# Mutating a minibinder against a stink bug odorant-binding protein

The target is odorant-binding protein 7 from Pentatomidae.

Target sequence: MKYLLLSAVLCYAYAASIDESKNLLKKELQVFGKCMAEGNVTESAVESIFKKGEVPETNQIKCLLACHMKGMGYLSDDGKMDWKKLDEINKIEYVDPEHVKKALEVDAVCSKKVPQNLANACEVGYAVTKCFLDEAKKRNLPIIGPESAQ

Starting binder sequence: NEEIKELIKKAKKDLEELIEEAEGESPASRIYLEVVLEMVEDKVEEIRKVDPDNEEKIAEILEDMVKSLKILLNLFKIWFE

Co-folded model of the target and the binder:
């Protein structure tokens, strides 16, 4: 009886975790798509990010990434990172607890590596995204997306 | 109007077919397409709440949906093809 009830609670909690991850993924895609439309960014211009984990250094892409981060709520309009908010987002978007652990390690490293005196939000968007992709690659952490919601 | 309703219905049907084709080969691609389908359904529900005589607001929601759908389906091809 006890083990059957405990097992049912654990199954429900896991299903709820998947639903929350998918809801945040929906927001990620809505914001990214809106930022691409507003910036007139083509899908081919971002291909290297998704296929290679490489961020183009053009101002168009830097500002796209800043727009996305502002829309997600962890970058302010004046270029200030809310690393605690990013940690909270990563805890939800990654369903796998091992991935959550890696994502929080990446945030901790990048909060120290990314300069706090960058000229504008676009430079912050570039620096944070590049740091995250580089540190995630070292840890075999999938980028935020449909793979993180598995 | 009726042309808009038929376009939305066809878009949902086409997305549902893509989701079924993605099943089994790529769970991640299925998740992506399911999220895109949910976004379309959210827009349909948003339209249902608008005063039917407010054609300007309905057109605004549809334009946003079409722009987003086009971008996200093109990103799908980049991500999974």
């Amino acid at each position: 009886m006890k083990y059957l009830l405990l097992s049912a609670v654990l199954c429900y909690a896991y299903a709820a975790s998947i639903d929350e991850s998918k809801n945040l993924l929906k927001k990620e895609l809505q914001v990214f798509g809106k930022c691409m439309a507003e910036g007139n960014v083509t899908e081919s211009a971002v291909e290297s990010i998704f296929k290679k984990g490489e961020v183009p250094e053009t101002n168009q892409i830097k500002c796209l990434l800043a727009c996305h981060m502002k829309g997600m709520g962890y970058l302010s309009d004046d270029g200030k990172m809310d690393w605690k908010k990013l940690d909270e987002i990563n805890k939800i978007e990654y369903v796998d607890p091992e991935h959550v652990k890696k994502a929080l390690e990446v945030d901790a490293v990048c909060s120290k590596k990314v300069p706090q005196n960058l000229a504008n939000a676009c430079e912050v968007g570039y620096a944070v995204t590049k740091c995250f992709l580089d540190e995630a690659k070292k840890r075999n952490l999938p980028i935020i997306g449909p793979e993180s919601a598995q | 109007n009726e042309e808009i309703k038929e376009l939305i219905k066809k878009a949902k049907k086409d997305l549902e077919e893509l989701i079924e084709e993605a099943e089994g080969e790529s769970p991640a691609s299925r998740i992506y397409l399911e999220v895109v389908l949910e976004m379309v359904e959210d827009k349909v529900e948003e339209i249902r709440k608008v005063d039917p005589d407010n054609e300007e607001k309905i057109a605004e929601i549809l334009e946003d949906m079409v722009k987003s759908l086009k971008i996200l389906l093109n990103l799908f091809k980049i991500w999974f093809e």

All structures and mutation effects described here come from computation, not experiment.

## The contact faces of helices 2 and 3

If A28V+M39F is engineered into the starting binder, our first parent, the target is predicted to find it a far looser partner. On the parent's helix 2, Ala28 rests against target Pro146 and Glu147, and Met39 against target Lys26 and Gln30. The variant has no reliable docked structure. Both replacements are bulkier and less adaptable, so crowding is plausible at either site.

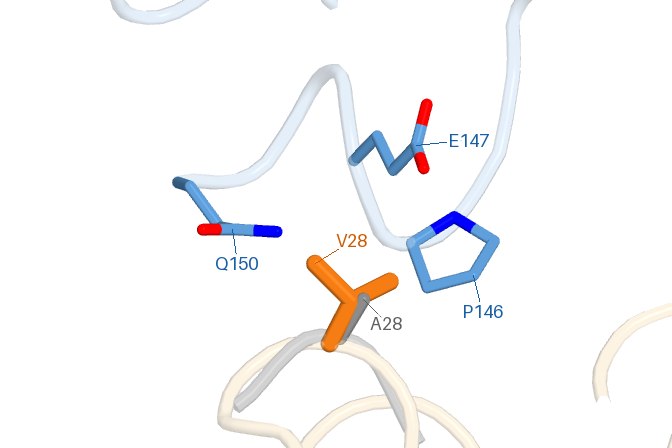
A28V near target Pro146, Glu147 and Gln150, overlaid on the parent's pose, with the old side chain gray, the new one orange and target residues blue. The close-ups each come from a single predicted structure, whose polar contacts are dashed; some don't hold up in repeat predictions, and the text doesn't count them.

The variant D42N+L72P+N74Y is classed as strongly affinity-reducing in the prediction. In the parent, Asp42 forms a salt bridge with target Lys26, while Leu72 and Asn74 on helix 3 touch target Leu29 and Glu43, respectively. No dependable binding arrangement emerges. Asparagine removes the bridge's negative charge, and proline cannot donate the backbone hydrogen bond a helix needs, so there are at least two suspects.

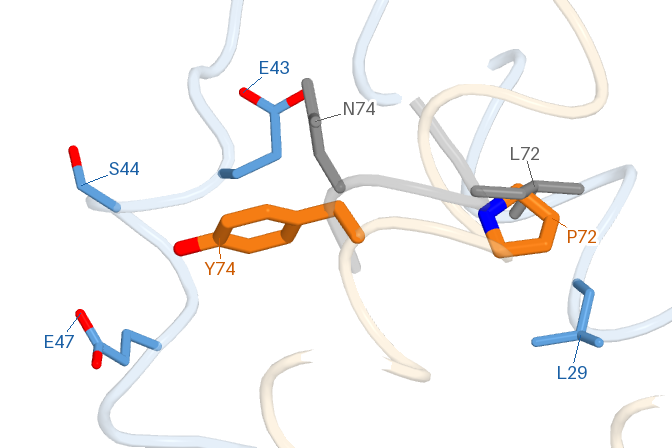
N74Y and L72P with target Leu29, Glu43, Ser44 and Glu47.

For binding the target, A28G+L72I is predicted to be highly detrimental. Again the variant cannot be placed with confidence. Glycine removes the methyl group that meets target Pro146 and makes helices more flexible, while isoleucine reshapes the side chain facing target Leu29. Either could loosen the fit.

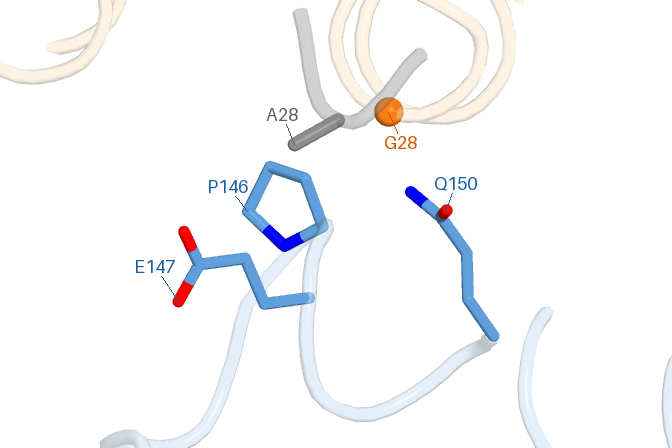
A28G with target Pro146, Glu147 and Gln150.

S68L+L72Y is predicted to bind better than the parent. On helix 3, Ser68 has no stable contact, whereas Leu68 covers target Gly33. Tyr72 keeps the old leucine's contact with target Leu29, adds a hydrogen bond to that residue's backbone and also reaches Gly33. Glycine leaves an open patch on a helix, which these larger side chains plausibly fill. Binder Met39 and Lys67 also gain contacts, while Ile31 and Trp79 each lose one. The two mutations share the credit, and this variant becomes the parent.

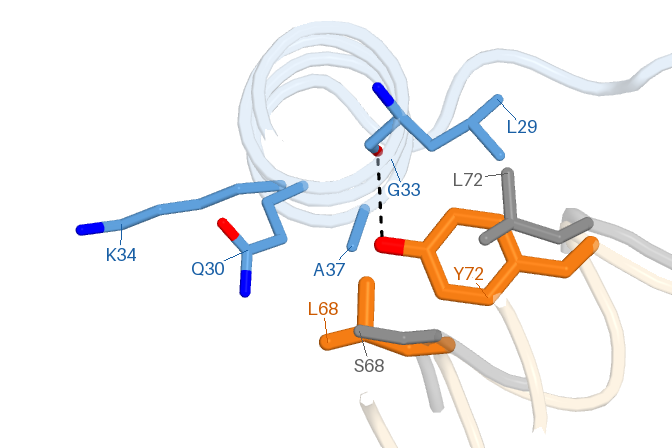
L72Y and S68L with target Leu29, Gln30, Gly33, Lys34 and Ala37.

If K70Y+F80Y were made, binding would be expected to suffer. Binder position 70 only grazes target Glu43 as either lysine or tyrosine, and position 80 lies against target Pro146 with either ring. The contacts do not explain the decline, though losing a positive charge near a glutamate might contribute.

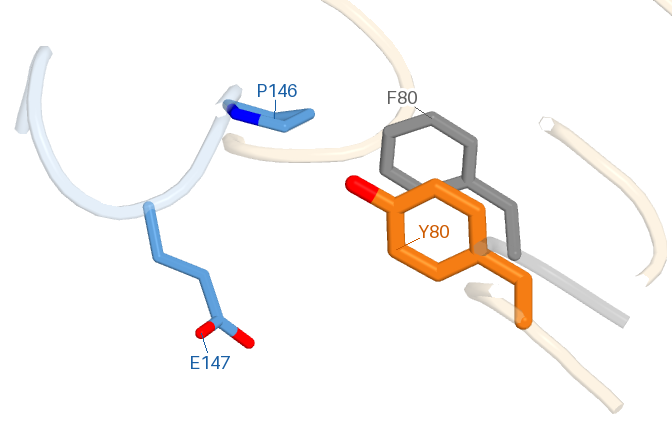
F80Y with target Pro146 and Glu147.

According to the structural model, Y32W+V35D greatly decreases binding. The parent's Tyr32 leans on target Leu29 and Pro146, and its Val35 on target Lys22 and Lys26. The variant yields no trustworthy complex. Aspartate may look attractive beside lysines, but it offers little to the nonpolar stems of their side chains and is a poor helix former. The larger tryptophan may also fit badly.

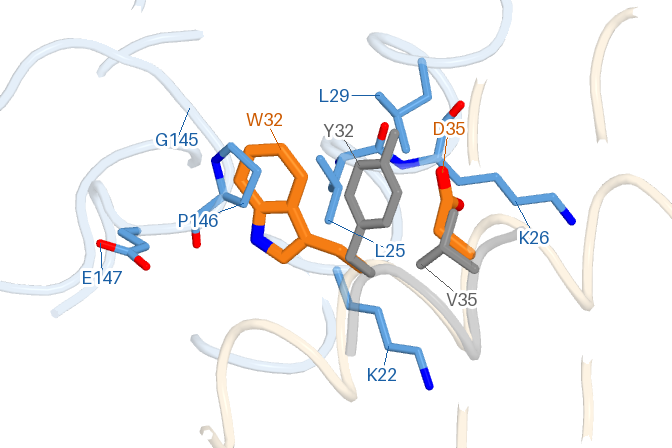
V35D and Y32W overlaid on the parent's pose, with target Lys22, Leu25, Lys26, Leu29 and Pro146.

With E25N+I31M+M39I in the binder, the target is expected to find it a tighter partner. Binder position 25, in a loop, makes no lasting contact before or after. Met31 retains isoleucine's contact with target Lys22 and extends to Leu25, as suits a long, flexible, nonpolar side chain. Ile39 stays on target Lys26 and Gln30 but gives up Leu29. Binder Ala28 also picks up target Gln150, and binder Asn74 gains a hydrogen bond to target Glu43. No mutation can be singled out, and all three pass into the new parent.

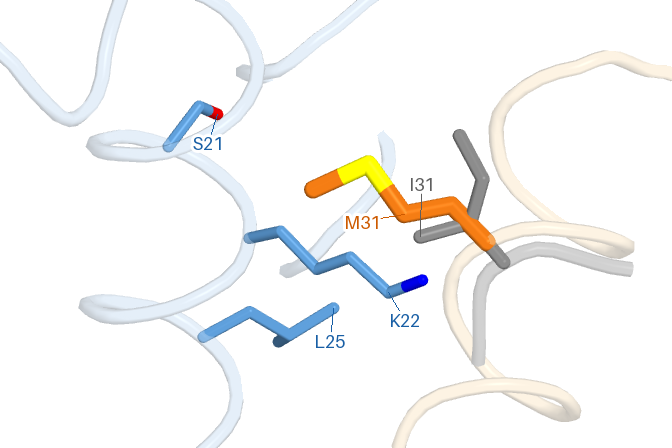
I31M with target Ser21, Lys22 and Leu25.

For Y32V+I71N+N74Y, the computed classification is strongly affinity-reducing. The variant has no credible docked position, so we can reason only from the parent. Valine shortens the binder's reach toward target Leu29 and Pro146. Asparagine puts a polar group where Ile71 meets target Met36, Ala37 and Glu43, and tyrosine replaces Asn74, which hydrogen-bonds to that glutamate. Each could plausibly hurt.

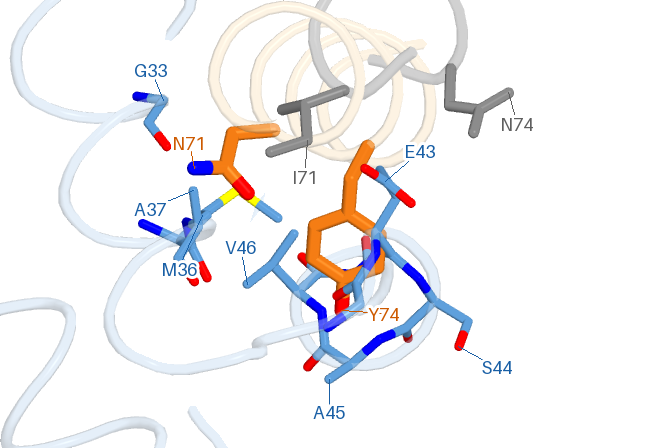
N74Y and I71N overlaid on the parent's pose, with target Met36, Ala37, Glu43 and Glu47.

## Outside the contact face

As far as modelled binding goes, E21L+V40A+E81Q is beneficial. None of these binder positions, in helix 1, helix 2 and the C-terminal tail, holds a contact with the target before or after. Binder Glu34 gains packing against target Lys22, while binder Ala28 loses target Gln150. These shifts hardly explain the gain, which might instead involve the two negative charges removed or a subtle change in the fold. This variant becomes the parent.

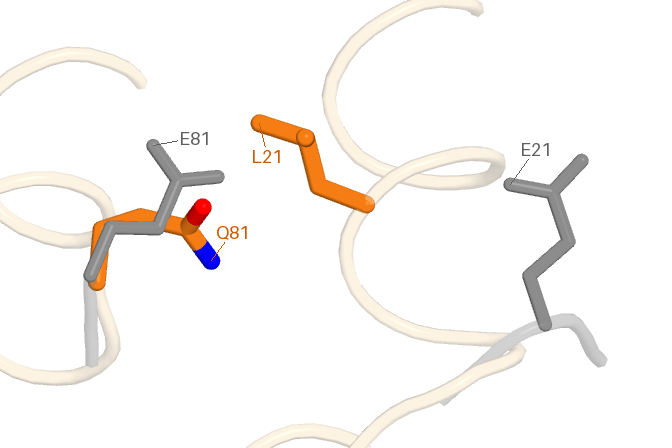
E81Q and E21L, with no target residue near enough to be drawn.

## Facing the target's charged residues and Leu29

E34R+I71V+N74H is predicted to bind far worse than the parent. Binder Glu34 forms a salt bridge with target Lys22, whereas Arg34 brings a like charge and scarcely reaches it. Val71 keeps target Met36 but exchanges Ala37 for Glu43. His74 hydrogen-bonds to target Glu47 instead of Glu43, and binder Tyr72 slips off target Gly33. The charge reversal is an obvious suspect, though it is not tested alone.

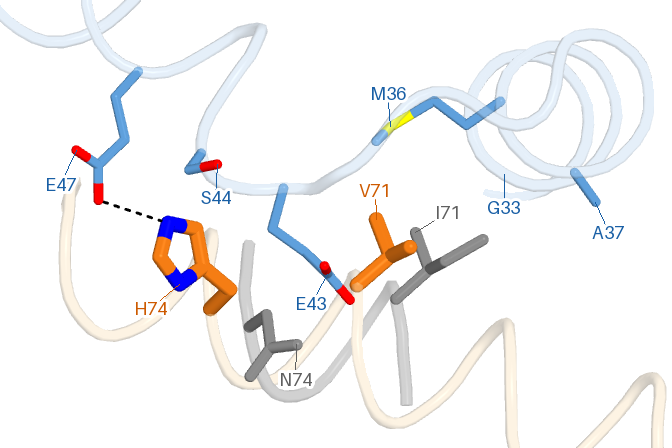
I71V and N74H with target Met36, Ala37, Glu43 and Glu47.

Making Y32I+I39Y would be expected to compromise binding severely. Ile32 still touches target Leu29 and adds Pro146, but Tyr39 loses isoleucine's hold on target Lys26 and Gln30. Binder Glu34 and Val35 also lose packing against target Lys22, and new contacts elsewhere do not make up the difference. Together with the earlier phenylalanine variant, this suggests that position 39 accommodates aliphatic side chains better than rings.

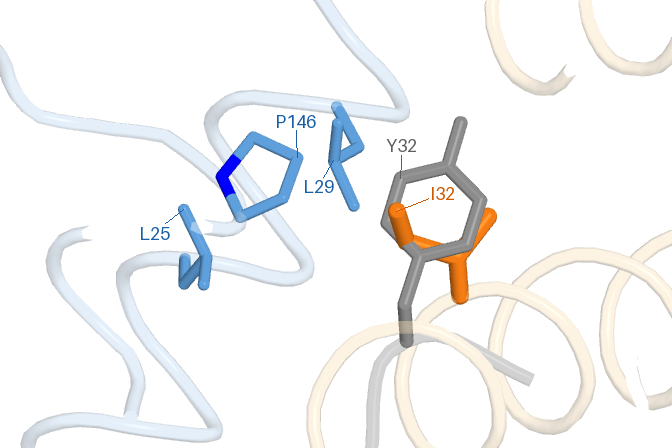
Y32I with target Leu25, Leu29 and Pro146.

## The end of helix 3 and the interface rim

In the model, A59L+W79I leaves binding essentially unaffected. Binder position 59 stays clear of the target. Trp79 spans target Leu29, Phe50, Gly145 and Pro146, while the smaller Ile79 keeps only Phe50. Binder Val35 now touches target Leu29, perhaps compensating in part. A residue with many contacts is therefore not always indispensable. The parent is retained.

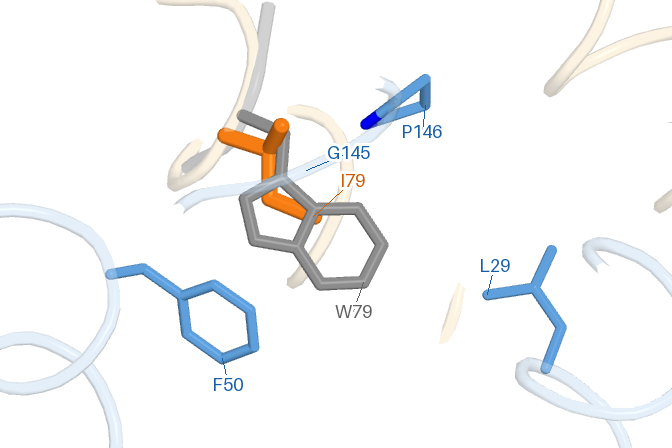
W79I with target Leu29, Phe50, Gly145 and Pro146.

Given K67R+W79I, the target is predicted to find the binder a looser partner. Arg67 reaches target Ala37, which the parent's lysine does not steadily touch, and Ile79 again keeps only target Phe50. Binder Val35 trades target Leu25 for Leu29. Since the previous variant tolerates W79I, the lost tryptophan is not a sufficient explanation, and the combination may matter.

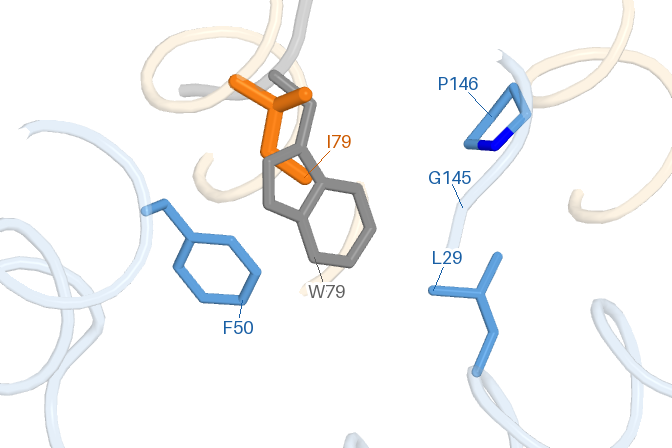
W79I beside target Leu29, Phe50, Gly145 and Pro146.

The prediction classes K9E+M31R+W79I as affinity-reducing. Position 9 on the binder's helix 1 remains out of contact. Where Met31 lies on target Ser21 and Lys22, Arg31 lies on Lys22 and Leu25 and hydrogen-bonds to the backbone of target Ile18. Ile79 touches target Phe50 and Glu147. A positive charge beside Lys22 may offset the new hydrogen bond, and binder Asn74 also loses its bond to target Glu43.

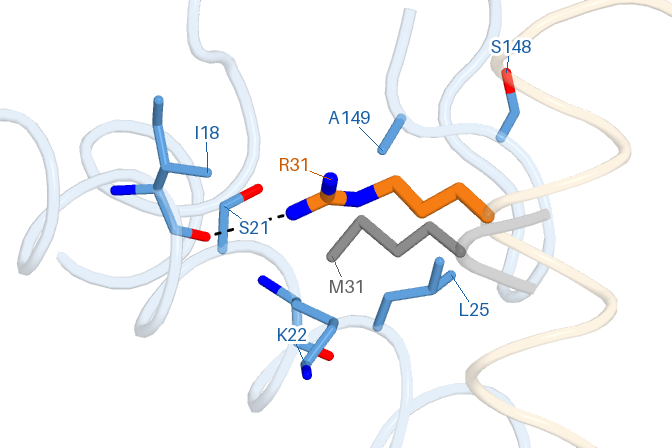
M31R with target Ile18, Ser21, Lys22 and Leu25.

For target binding, D14Y+L33A+K67R is computed to be roughly neutral. Binder positions 14 and 33 do not engage the target in either form. Arg67 again reaches target Ala37, with no evident benefit. K67R is thus not harmful in every setting, but an extra contact at the rim need not count for much. The parent stays.

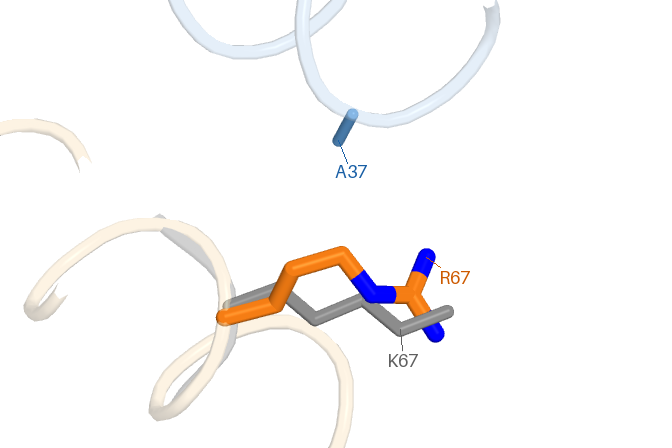
K67R with target Ala37.

## Around target Lys22 and Gly33

M31F+E34L+L68I is predicted to bind much more weakly than the parent. Phe31 keeps target Lys22 and exchanges Ser21 for Leu25. Leu34 loses both the salt bridge and the packing that glutamate provides at Lys22. Ile68 still covers target Gly33, but binder Tyr72 no longer does. The arginine variant at position 34 loses the same bridge and the same Tyr72 contact, so both features may matter, although neither variant separates them.

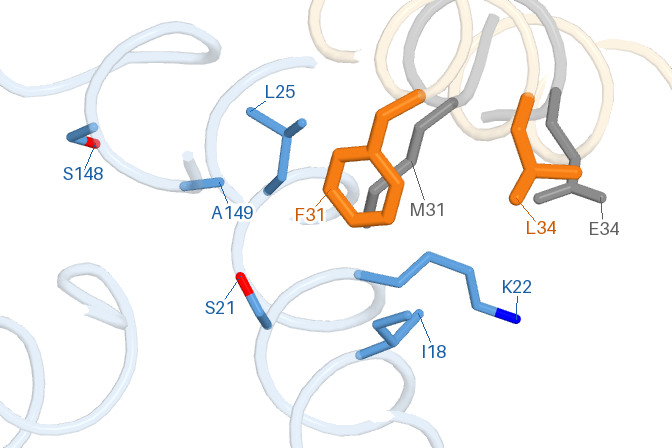
M31F and E34L with target Ile18, Ser21, Lys22 and Leu25.

If Y32Q+V35K+Y72I were made, binding would be expected to be badly impaired. No convincing complex is found. In the parent, Tyr32 and Tyr72 both touch target Leu29, and Val35 sits against target Lys22, Leu25 and Lys26. Glutamine offers less nonpolar surface, lysine puts a positive charge beside two others, and isoleucine lacks the hydroxyl that can bond to the target's backbone. Any of these could contribute.

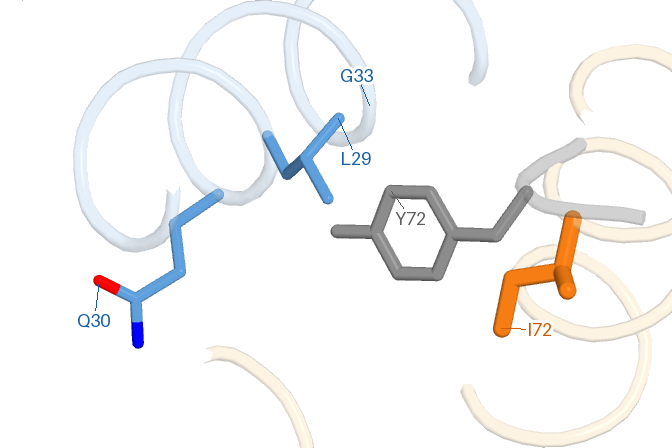
Y72I overlaid on the parent's pose, with target Leu29, Gln30 and Gly33.

## The assembled interface

The best design overall carries S68L+L72Y, E25N+I31M+M39I and E21L+V40A+E81Q. It is predicted to bind far better than the starting design, and its interface is modelled with confidence.

Final binder sequence: NEEIKELIKKAKKDLEELIELAEGNSPASRMYLEVVLEIAEDKVEEIRKVDPDNEEKIAEILEDMVKLLKIYLNLFKIWFQ

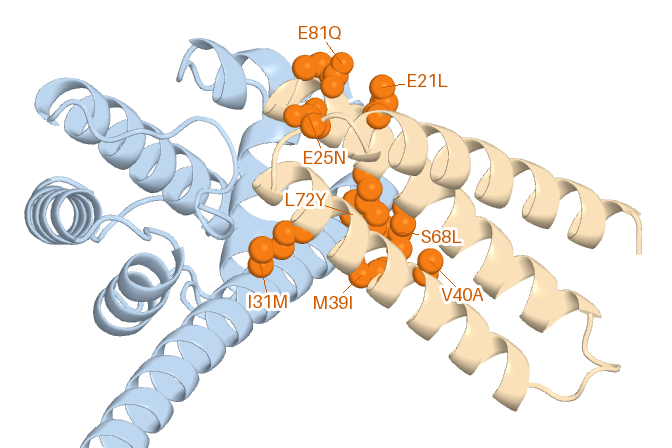
The whole final complex, with the target pale blue, the binder pale orange and the side chains that differ from the start as orange spheres.

## What this target wants from a binder

Because every variant combines mutations, these preferences are inferences. On binder helix 2, the predictions favor nonpolar packing flanked by acidic residues. Glu34, Glu38 and Asp42 form salt bridges with target Lys22 and Lys26. Beside them, the favored side chains are a flexible methionine at 31, tyrosine at 32 against target Leu29, a compact valine at 35 and an aliphatic residue such as isoleucine at 39.

On helix 3, the predictions favor covering target Gly33 with Leu68 and Tyr72, the tyrosine also hydrogen-bonding to the backbone of target Leu29. Nonpolar Ile71 and Leu75 meet target Met36, and the small, polar Asn74 bonds to target Glu43. Ile78 and Trp79 meet target Phe50. Tryptophan is the safer choice at 79, although isoleucine is tolerated in one combination.

The predictions disfavor variants that remove the acid at binder position 34 or 42, put a charge at 31 or 35, place a ring at 39 or 74, or replace Ala28, Tyr32 or Ile71. Proline or isoleucine at 72 likewise appears only in variants predicted to bind far worse. Extra contacts at the rim are not reliably rewarded, so the predictions favor preserving the central packing and its neighboring salt bridges first.